Interface mutations in a nanobody designed against 5-carboxymethyl-2-hydroxymuconate isomerase

The target was 5-carboxymethyl-2-hydroxymuconate isomerase from Roseobacteraceae, possibly represented by a single domain. Its site was largely helical, with an acidic stretch beside small and aliphatic side chains. All structures and binding effects described here were predicted computationally and are not experimental observations.

Target sequence: MPLLSITVHQDIWPACQEDLTEALPAIRQMLCEKLAVGQEFASLTITPVFGLPDQIKVNGDLRVLGKESRGPEVLQDVAEALQTLLSKAASSHASVRITTMNPATYMAKR

Starting nanobody (VHH), numbered sequentially along its 120 residues: QLQLVESGGGLVQAGGSLRLSCTASGRVKRMGWFRQGPGKEREFVARINVIDGYTYYADSVKGRFTISRDNAKNTLYLQMNSLKSEDTAVYYCAARVFLSSPSEPTELSWGKGTRVTVSS

The predicted pose of the binder on its target:
Amino acid sequence: MPLLSITVHQDIWPACQEDLTEALPAIRQMLCEKLAVGQEFASLTITPVFGLPDQIKVNGDLRVLGKESRGPEVLQDVAEALQTLLSKAASSHASVRITTMNPATYMAKR
Amino acid sequence: QLQLVESGGGLVQAGGSLRLSCTASGRVKRMGWFRQGPGKEREFVARINVIDGYTYYADSVKGRFTISRDNAKNTLYLQMNSLKSEDTAVYYCAARVFLSSPSEPTELSWGKGTRVTVSS
Repeated sequence: MPLLSITVHQDIWPACQEDLTEALPAIRQMLCEKLAVGQEFASLTITPVFGLPDQIKVNGDLRVLGKESRGPEVLQDVAEALQTLLSKAASSHASVRITTMNPATYMAKR
Repeated sequence: QLQLVESGGGLVQAGGSLRLSCTASGRVKRMGWFRQGPGKEREFVARINVIDGYTYYADSVKGRFTISRDNAKNTLYLQMNSLKSEDTAVYYCAARVFLSSPSEPTELSWGKGTRVTVSS
């Protein structure tokens, strides 16, 4: 189950709030296609944050369950696509991180 | 390809006023102003949603600058009052094209910029 948390530095939030929110459906579609999951299993959120002024202002933190089908090439393809979509929507360079969770220790209650 | 043409820059005394204009060659959904001061990174100034008219301002210009638009002329304005030396910058018009069926975000389109110099 993909969980994407997007953080946006407060200084650029007024400039990109509408564009980032509008991009969420396209980002979800990309995640679902590349990770082979239904849309009901992807969760995407945006949070404006305070941070240092000289650091990257847009960050995508993606958590996915580990599967044999999700090897390094798939995850790199996802990271590149996600970085492109976030950077275009925000008109600011975006950083992306992907964490693979261990199914043996993962627990969720929907 | 969307083209943006700015005008209205110039030299002005501190405390003075200027009005910038930007004419777009096609339909846009959001337009705005950014600026880049000497030795600084480009920063957000103001934007307007062309469809609903909602406006956003950077804290540094709130109360002094007013963004507005003439829909008939497809022209964006920035009224700059109570100008300060730190407002000295090249001001860039920026816009996103309007797409009736958007699926992916597009790049911002940028004008060439208009220089504003505020002397003390």

In the starting model, binder Lys29, Arg30, Arg47 and Arg96 formed salt bridges with a cluster comprising target Glu18, Asp19 and Glu22. Binder Phe44 and Tyr56 covered target Pro14, while binder Pro105 rested against target Ala23, Leu85, Lys88 and Ala89. Each design was made from the running best and compared with it.

1. Tyr54Lys was predicted to improve binding greatly and gave a new running best. The tyrosine had made no lasting contact, and the lysine only grazed target Glu18. Elsewhere, binder Tyr56 gained packing against target Gln17, and binder Arg96 lost a hydrogen bond to target Ser91. Extra positive charge near the acidic cluster may have helped, but the contacts did not explain the size of the gain.

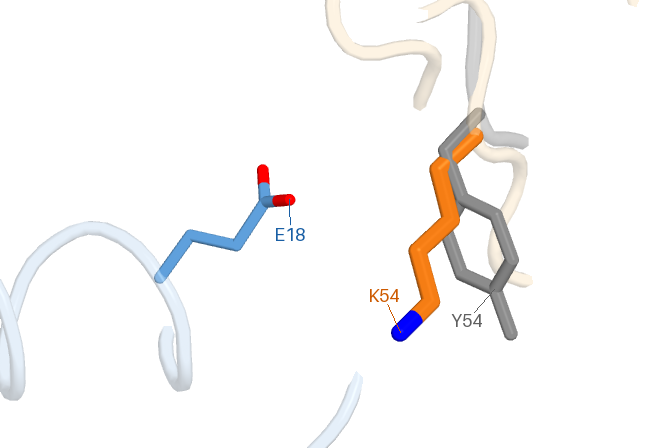
Tyr54Lys and target Glu18, with the old side chain in gray, the new one in orange and the target residue in blue. Here and below, any dashes link polar atoms that lie close in one sampled model; some don't hold up in repeat predictions, and the text doesn't count them.

2. Asn49Tyr with Glu104Leu ranked far worse and was discarded. Binder Asn49 had packed against target Glu18 and hydrogen-bonded to it, while binder Glu104 had leaned on target Leu85. The variant could not be placed reliably, so crowding of the glutamate by the larger ring remained only a possibility.

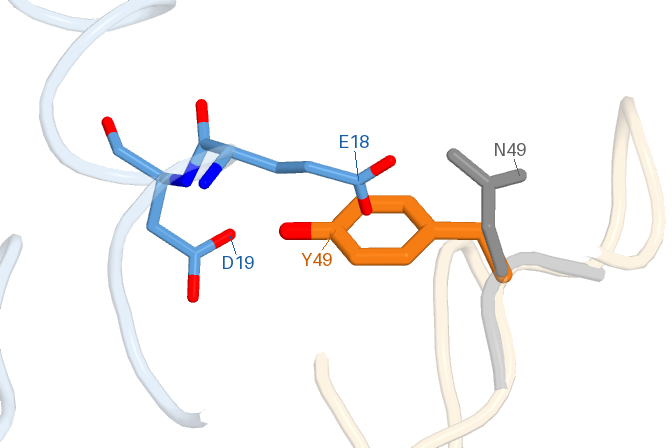
Asn49Tyr, superimposed on the earlier pose, with target Glu18 and Asp19.

3. Arg47Thr and Arg96Trp together were predicted to impair binding severely. Both arginines had formed salt bridges with target Asp19 and hydrogen bonds to the target backbone, Arg47 at Ala15 and Arg96 at Lys88 and Ala89. No dependable binding mode emerged, plausibly because the aspartate lost two charged partners at once.

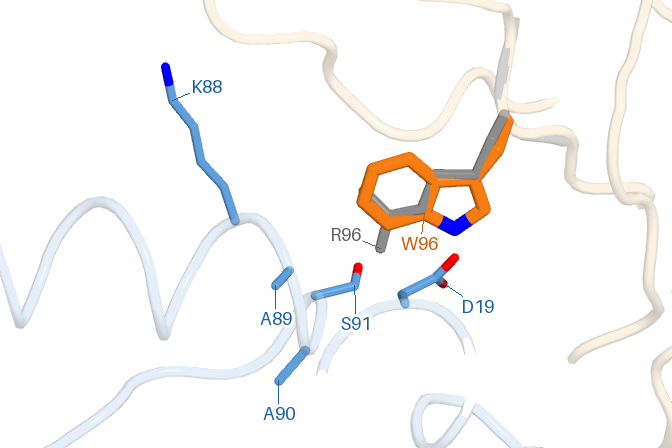
Arg96Trp, overlaid on the earlier pose, with target Asp19 and Lys88 to Ser91.

4. The combination of Arg47Ile and Arg96Tyr ranked far worse, and its placement was uncertain. An isoleucine side chain cannot donate a hydrogen bond, and neither replacement offered a positive charge to target Asp19. The cost could not be divided between the two mutations.

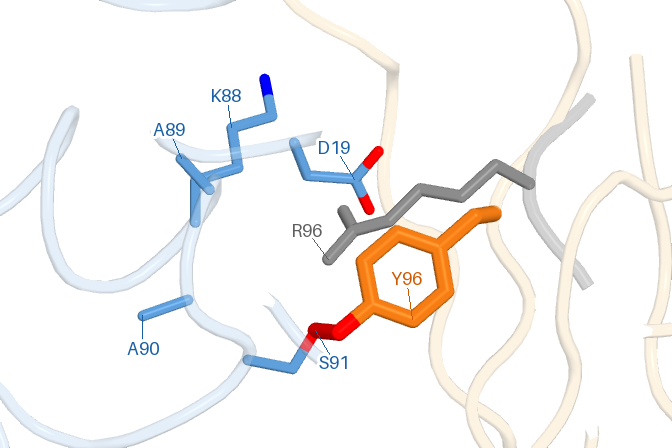
Arg96Tyr with target Asp19, Lys88, Ala89, Ala90 and Ser91.

5. With Arg30Lys and Thr106Ala, predicted binding was greatly impaired. Binder Arg30 had lain against target Glu18 and Asp19 and formed salt bridges with Asp19 and Glu22, whereas binder Thr106 had only brushed target Lys88. Conserving the charge was not sufficient in this pair, but without a trustworthy model of the complex the cause stayed unresolved.

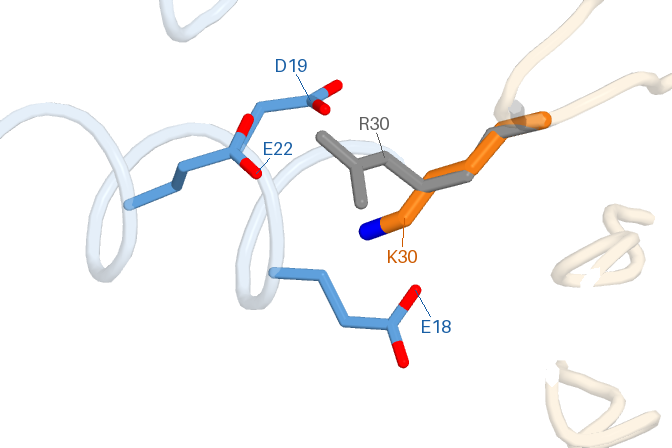
Arg30Lys, placed on the earlier pose, with target Glu18, Asp19 and Glu22.

6. The design carrying Arg47Phe and Asn49His ranked far worse. It put rings in place of the binder's polar links to target Ala15, Glu18 and Asp19, and yielded no convincing pose. Lost charge and added bulk were both plausible causes.

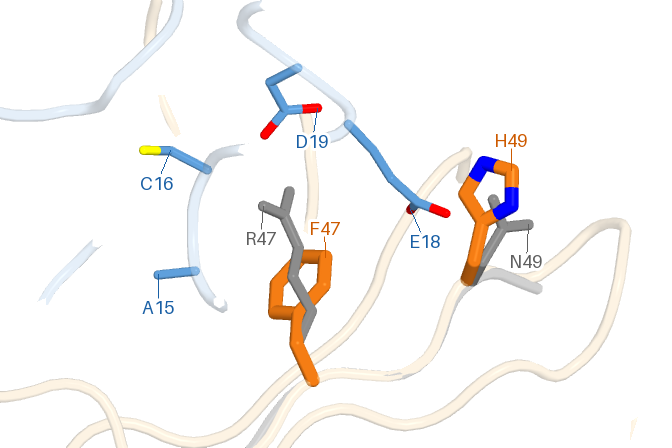
Arg47Phe and Asn49His, superimposed on the earlier pose, with target Ala15, Cys16, Glu18 and Asp19.

7. Arg30Pro with Tyr56Phe was predicted to impair binding strongly. Proline removed a charged partner of the acidic cluster and may have constrained the backbone. Phenylalanine lacked the hydroxyl with which binder Tyr56 had hydrogen-bonded to target Glu18. The new contacts could not be established, and the running best still carried only Tyr54Lys.

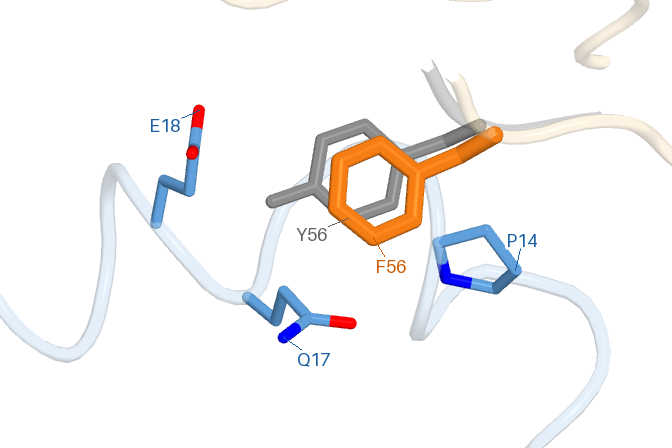
Tyr56Phe, overlaid on the earlier pose, with target Pro14, Gln17 and Glu18.

8. Leu99Arg and Pro105Ile ranked better, and both were carried forward. Where the leucine had made no steady contact, binder Arg99 formed a salt bridge with target Glu22. Binder Ile105 kept all the proline's partners and also reached target Ala26, although binder Glu104 lost its packing against target Leu85. Either charge pairing or fuller coverage of this largely nonpolar patch could have produced the gain.

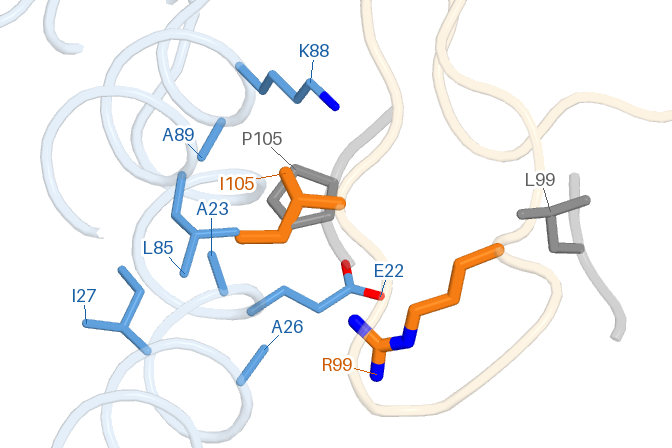
Leu99Arg and Pro105Ile with target Glu22, Ala23, Ala26, Ile27, Leu85, Lys88 and Ala89.

9. Pairing Arg96Tyr with Ser103Leu gave a design that ranked far worse and could not be positioned with confidence. Binder Ser103 had scarcely reached target Ala26 and Gln29, whereas binder Arg96 had tied target Asp19 to the backbone of target Lys88 and Ala89. Loss of the arginine therefore seemed the likelier cause, though it was not isolated here.

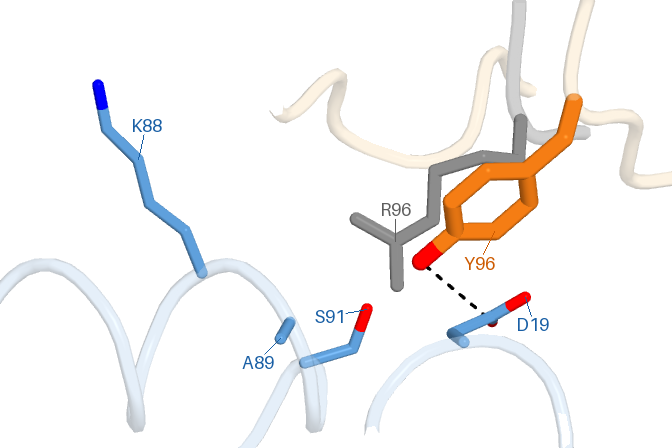
Arg96Tyr with target Asp19, Lys88, Ala89 and Ser91.

10. Arg47Lys with Ser103Met was predicted to improve binding and became the running best. Binder Lys47 retained the packing and backbone hydrogen bond at target Ala15, but its salt bridge moved from target Asp19 to Glu18. The longer Met103 of the binder settled against target Ala26 and Gln29, which serine had only skimmed. Either change may have contributed.

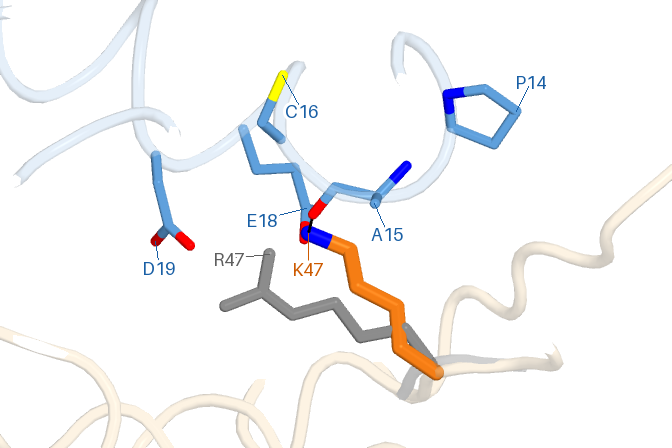
Arg47Lys with target Pro14, Ala15, Cys16, Glu18 and Asp19.

11. On its own, Arg96Asn ranked worse and was not kept. Asparagine hydrogen-bonded to target Asp19 but lost the salt bridge, the packing and the backbone bonds to target Lys88 and Ala89. A new contact between binder Met103 and target Pro25 did not compensate. Arginine's length and charge appeared to suit the gap between these two target segments.

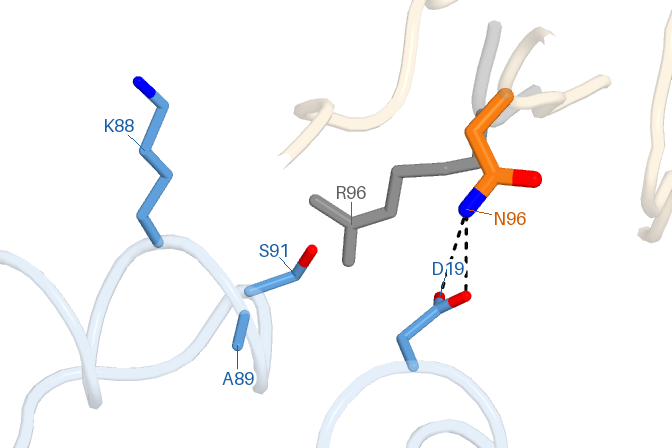
Arg96Asn with target Asp19, Lys88, Ala89 and Ser91.

12. Lys47Tyr and Asn49Lys were predicted to impair binding sharply. Binder Tyr47 still lay against target Ala15 but made neither the backbone hydrogen bond nor the salt bridge. Binder Lys49 took over the pairing with target Glu18, while binder Tyr56 lost its hydrogen bond and packing there. The arrangement around the glutamate apparently mattered beyond the mere presence of a positive charge.

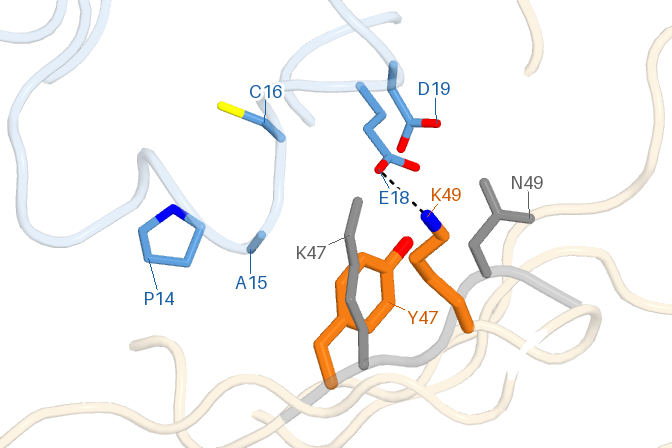
Lys47Tyr and Asn49Lys with target Pro14, Ala15, Cys16, Glu18 and Asp19.

13. Ile105Trp with Thr106Gln ranked far worse. Despite its size, binder Trp105 lost contact with target Ala26, and binder Gln106 found no stable partner. Farther away, binder Phe44 parted from target Pro14, binder Tyr56 let go of target Glu18, and binder Asp59 approached the like-charged target Asp11. These scattered changes suggested that the nanobody had shifted, perhaps to accommodate the indole.

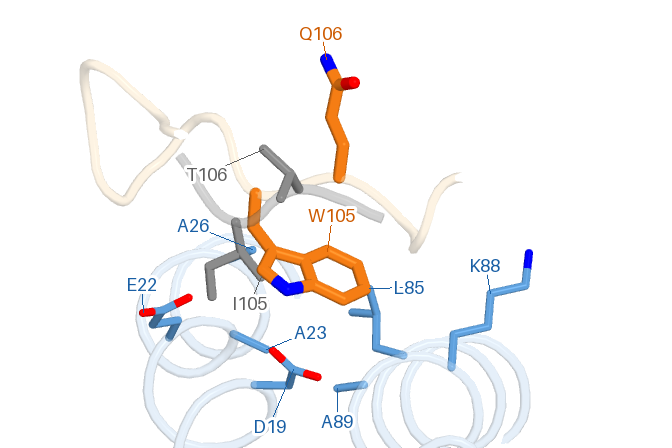
Ile105Trp and Thr106Gln, with the earlier binder overlaid on the new pose, beside target residues including Ala23, Ala26, Leu85 and Lys88.

14. For Tyr56Val with Arg99Trp, the prediction was impaired binding. Valine kept the contact with target Pro14 but gave up both packing and hydrogen bonding at target Glu18. Binder Arg99 by now only grazed target Glu22, and the tryptophan lay against that residue and target Ala23. Any benefit from this packing may have been outweighed by the lost tyrosine contacts or the lost charge.

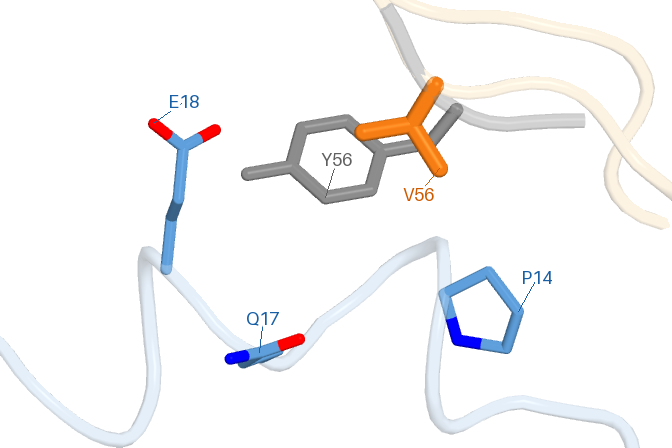
Tyr56Val with target Pro14, Gln17 and Glu18.

15. The single mutation Asn49Tyr ranked far worse. Like asparagine, tyrosine packed against target Glu18 and hydrogen-bonded to it. Binder Lys47 even gained a backbone hydrogen bond to target Pro14, and binder Asp52 no longer sat near the like charge of Glu18. The contacts thus did not explain the result, although a poor fit for bulky residues would agree with every mutation tried at this position.

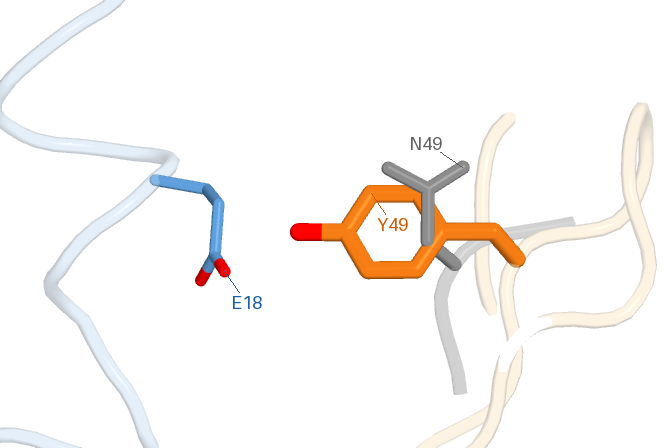
Asn49Tyr with target Glu18.

16. Arg30Trp left predicted binding about the same and was not adopted. Salt bridges to target Glu18, Asp19 and Glu22 gave way to packing and a hydrogen bond at Asp19. Binder Lys29 gained a salt bridge to that aspartate, while binder Asn49 and Ile105 lost packing against target Glu18 and Ala26, respectively. Gains and losses may have balanced, leaving the arginine replaceable in this background.

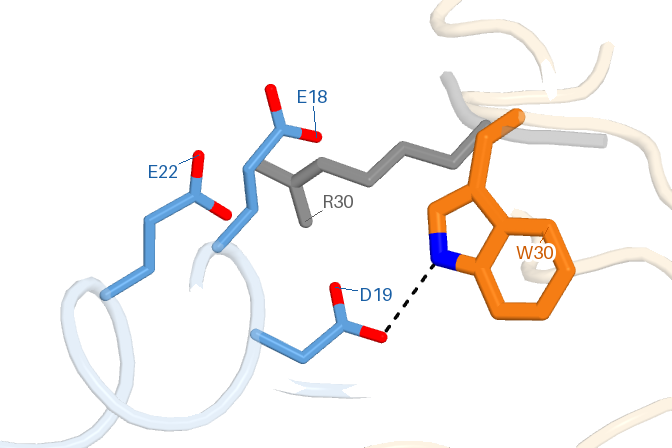
Arg30Trp with target Glu18, Asp19 and Glu22.

17. Together, Tyr56Phe and Ile105Leu ranked far worse. Phenylalanine preserved the packing against target Pro14 and Glu18 but not the hydrogen bond. Leucine kept target Ala23, Leu85 and Lys88 while losing Ala26 and Ala89. A missing hydroxyl, altered branching or both could have accounted for the large effect.

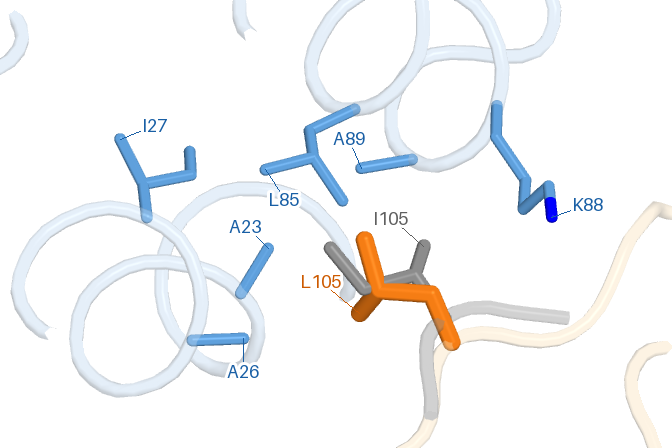
Ile105Leu with target Ala23, Ala26, Ile27, Leu85, Lys88 and Ala89.

18. Met103Thr ranked about level with the running best, which was retained. The shorter threonine stayed against target Gln29 but no longer packed against target Ala26, suggesting that this part of the methionine's contact contributed little.

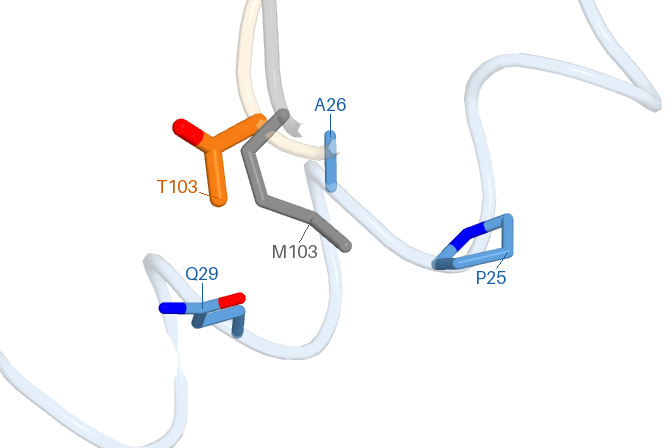
Met103Thr with target Pro25, Ala26 and Gln29.

Design 10 was the best overall and ranked far better than the starting nanobody. It carried Arg47Lys, Tyr54Lys, Leu99Arg, Ser103Met and Pro105Ile, and its interface was predicted with confidence.

Final sequence: QLQLVESGGGLVQAGGSLRLSCTASGRVKRMGWFRQGPGKEREFVAKINVIDGKTYYADSVKGRFTISRDNAKNTLYLQMNSLKSEDTAVYYCAARVFRSSPMEITELSWGKGTRVTVSS

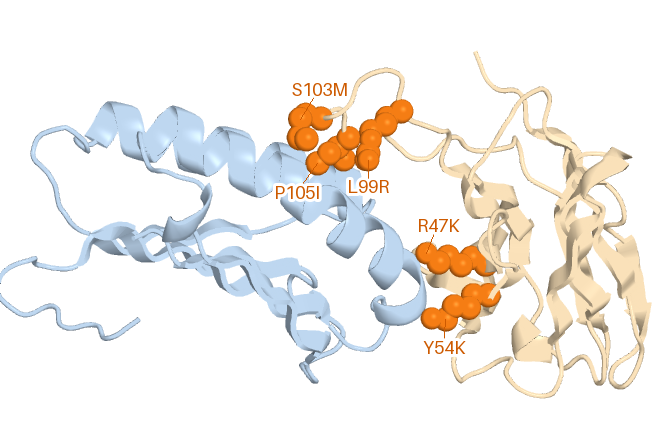
The final complex, with the target in pale blue, the binder in pale orange and the side chains that differ from the start as orange spheres.

Overall, the predictions favored a binder that met the acidic cluster with well-placed positive charges and hydrogen-bond donors. Binder Arg96 linked target Asp19 to the backbone of Lys88 and Ala89. Target Glu18 was best served by a basic residue at binder position 47, a compact asparagine at 49 and a tyrosine at 56. Lysine was strongly preferred to tyrosine at binder position 54 despite making little direct contact. On the nonpolar surfaces, the preferred models placed binder Phe44 over target Pro14 and Ala15, and a β-branched isoleucine at binder position 105 across target Ala23, Ala26, Leu85, Lys88 and Ala89.

There was latitude for tryptophan at binder position 30 and threonine at 103. The clearest changes to avoid, each tested alone, were shortening Arg96 to asparagine and enlarging Asn49 to tyrosine. On the less direct evidence of paired mutations, the predictions also disfavored an uncharged residue at binder position 47, loss of the hydroxyl at 56, and leucine or tryptophan at 105.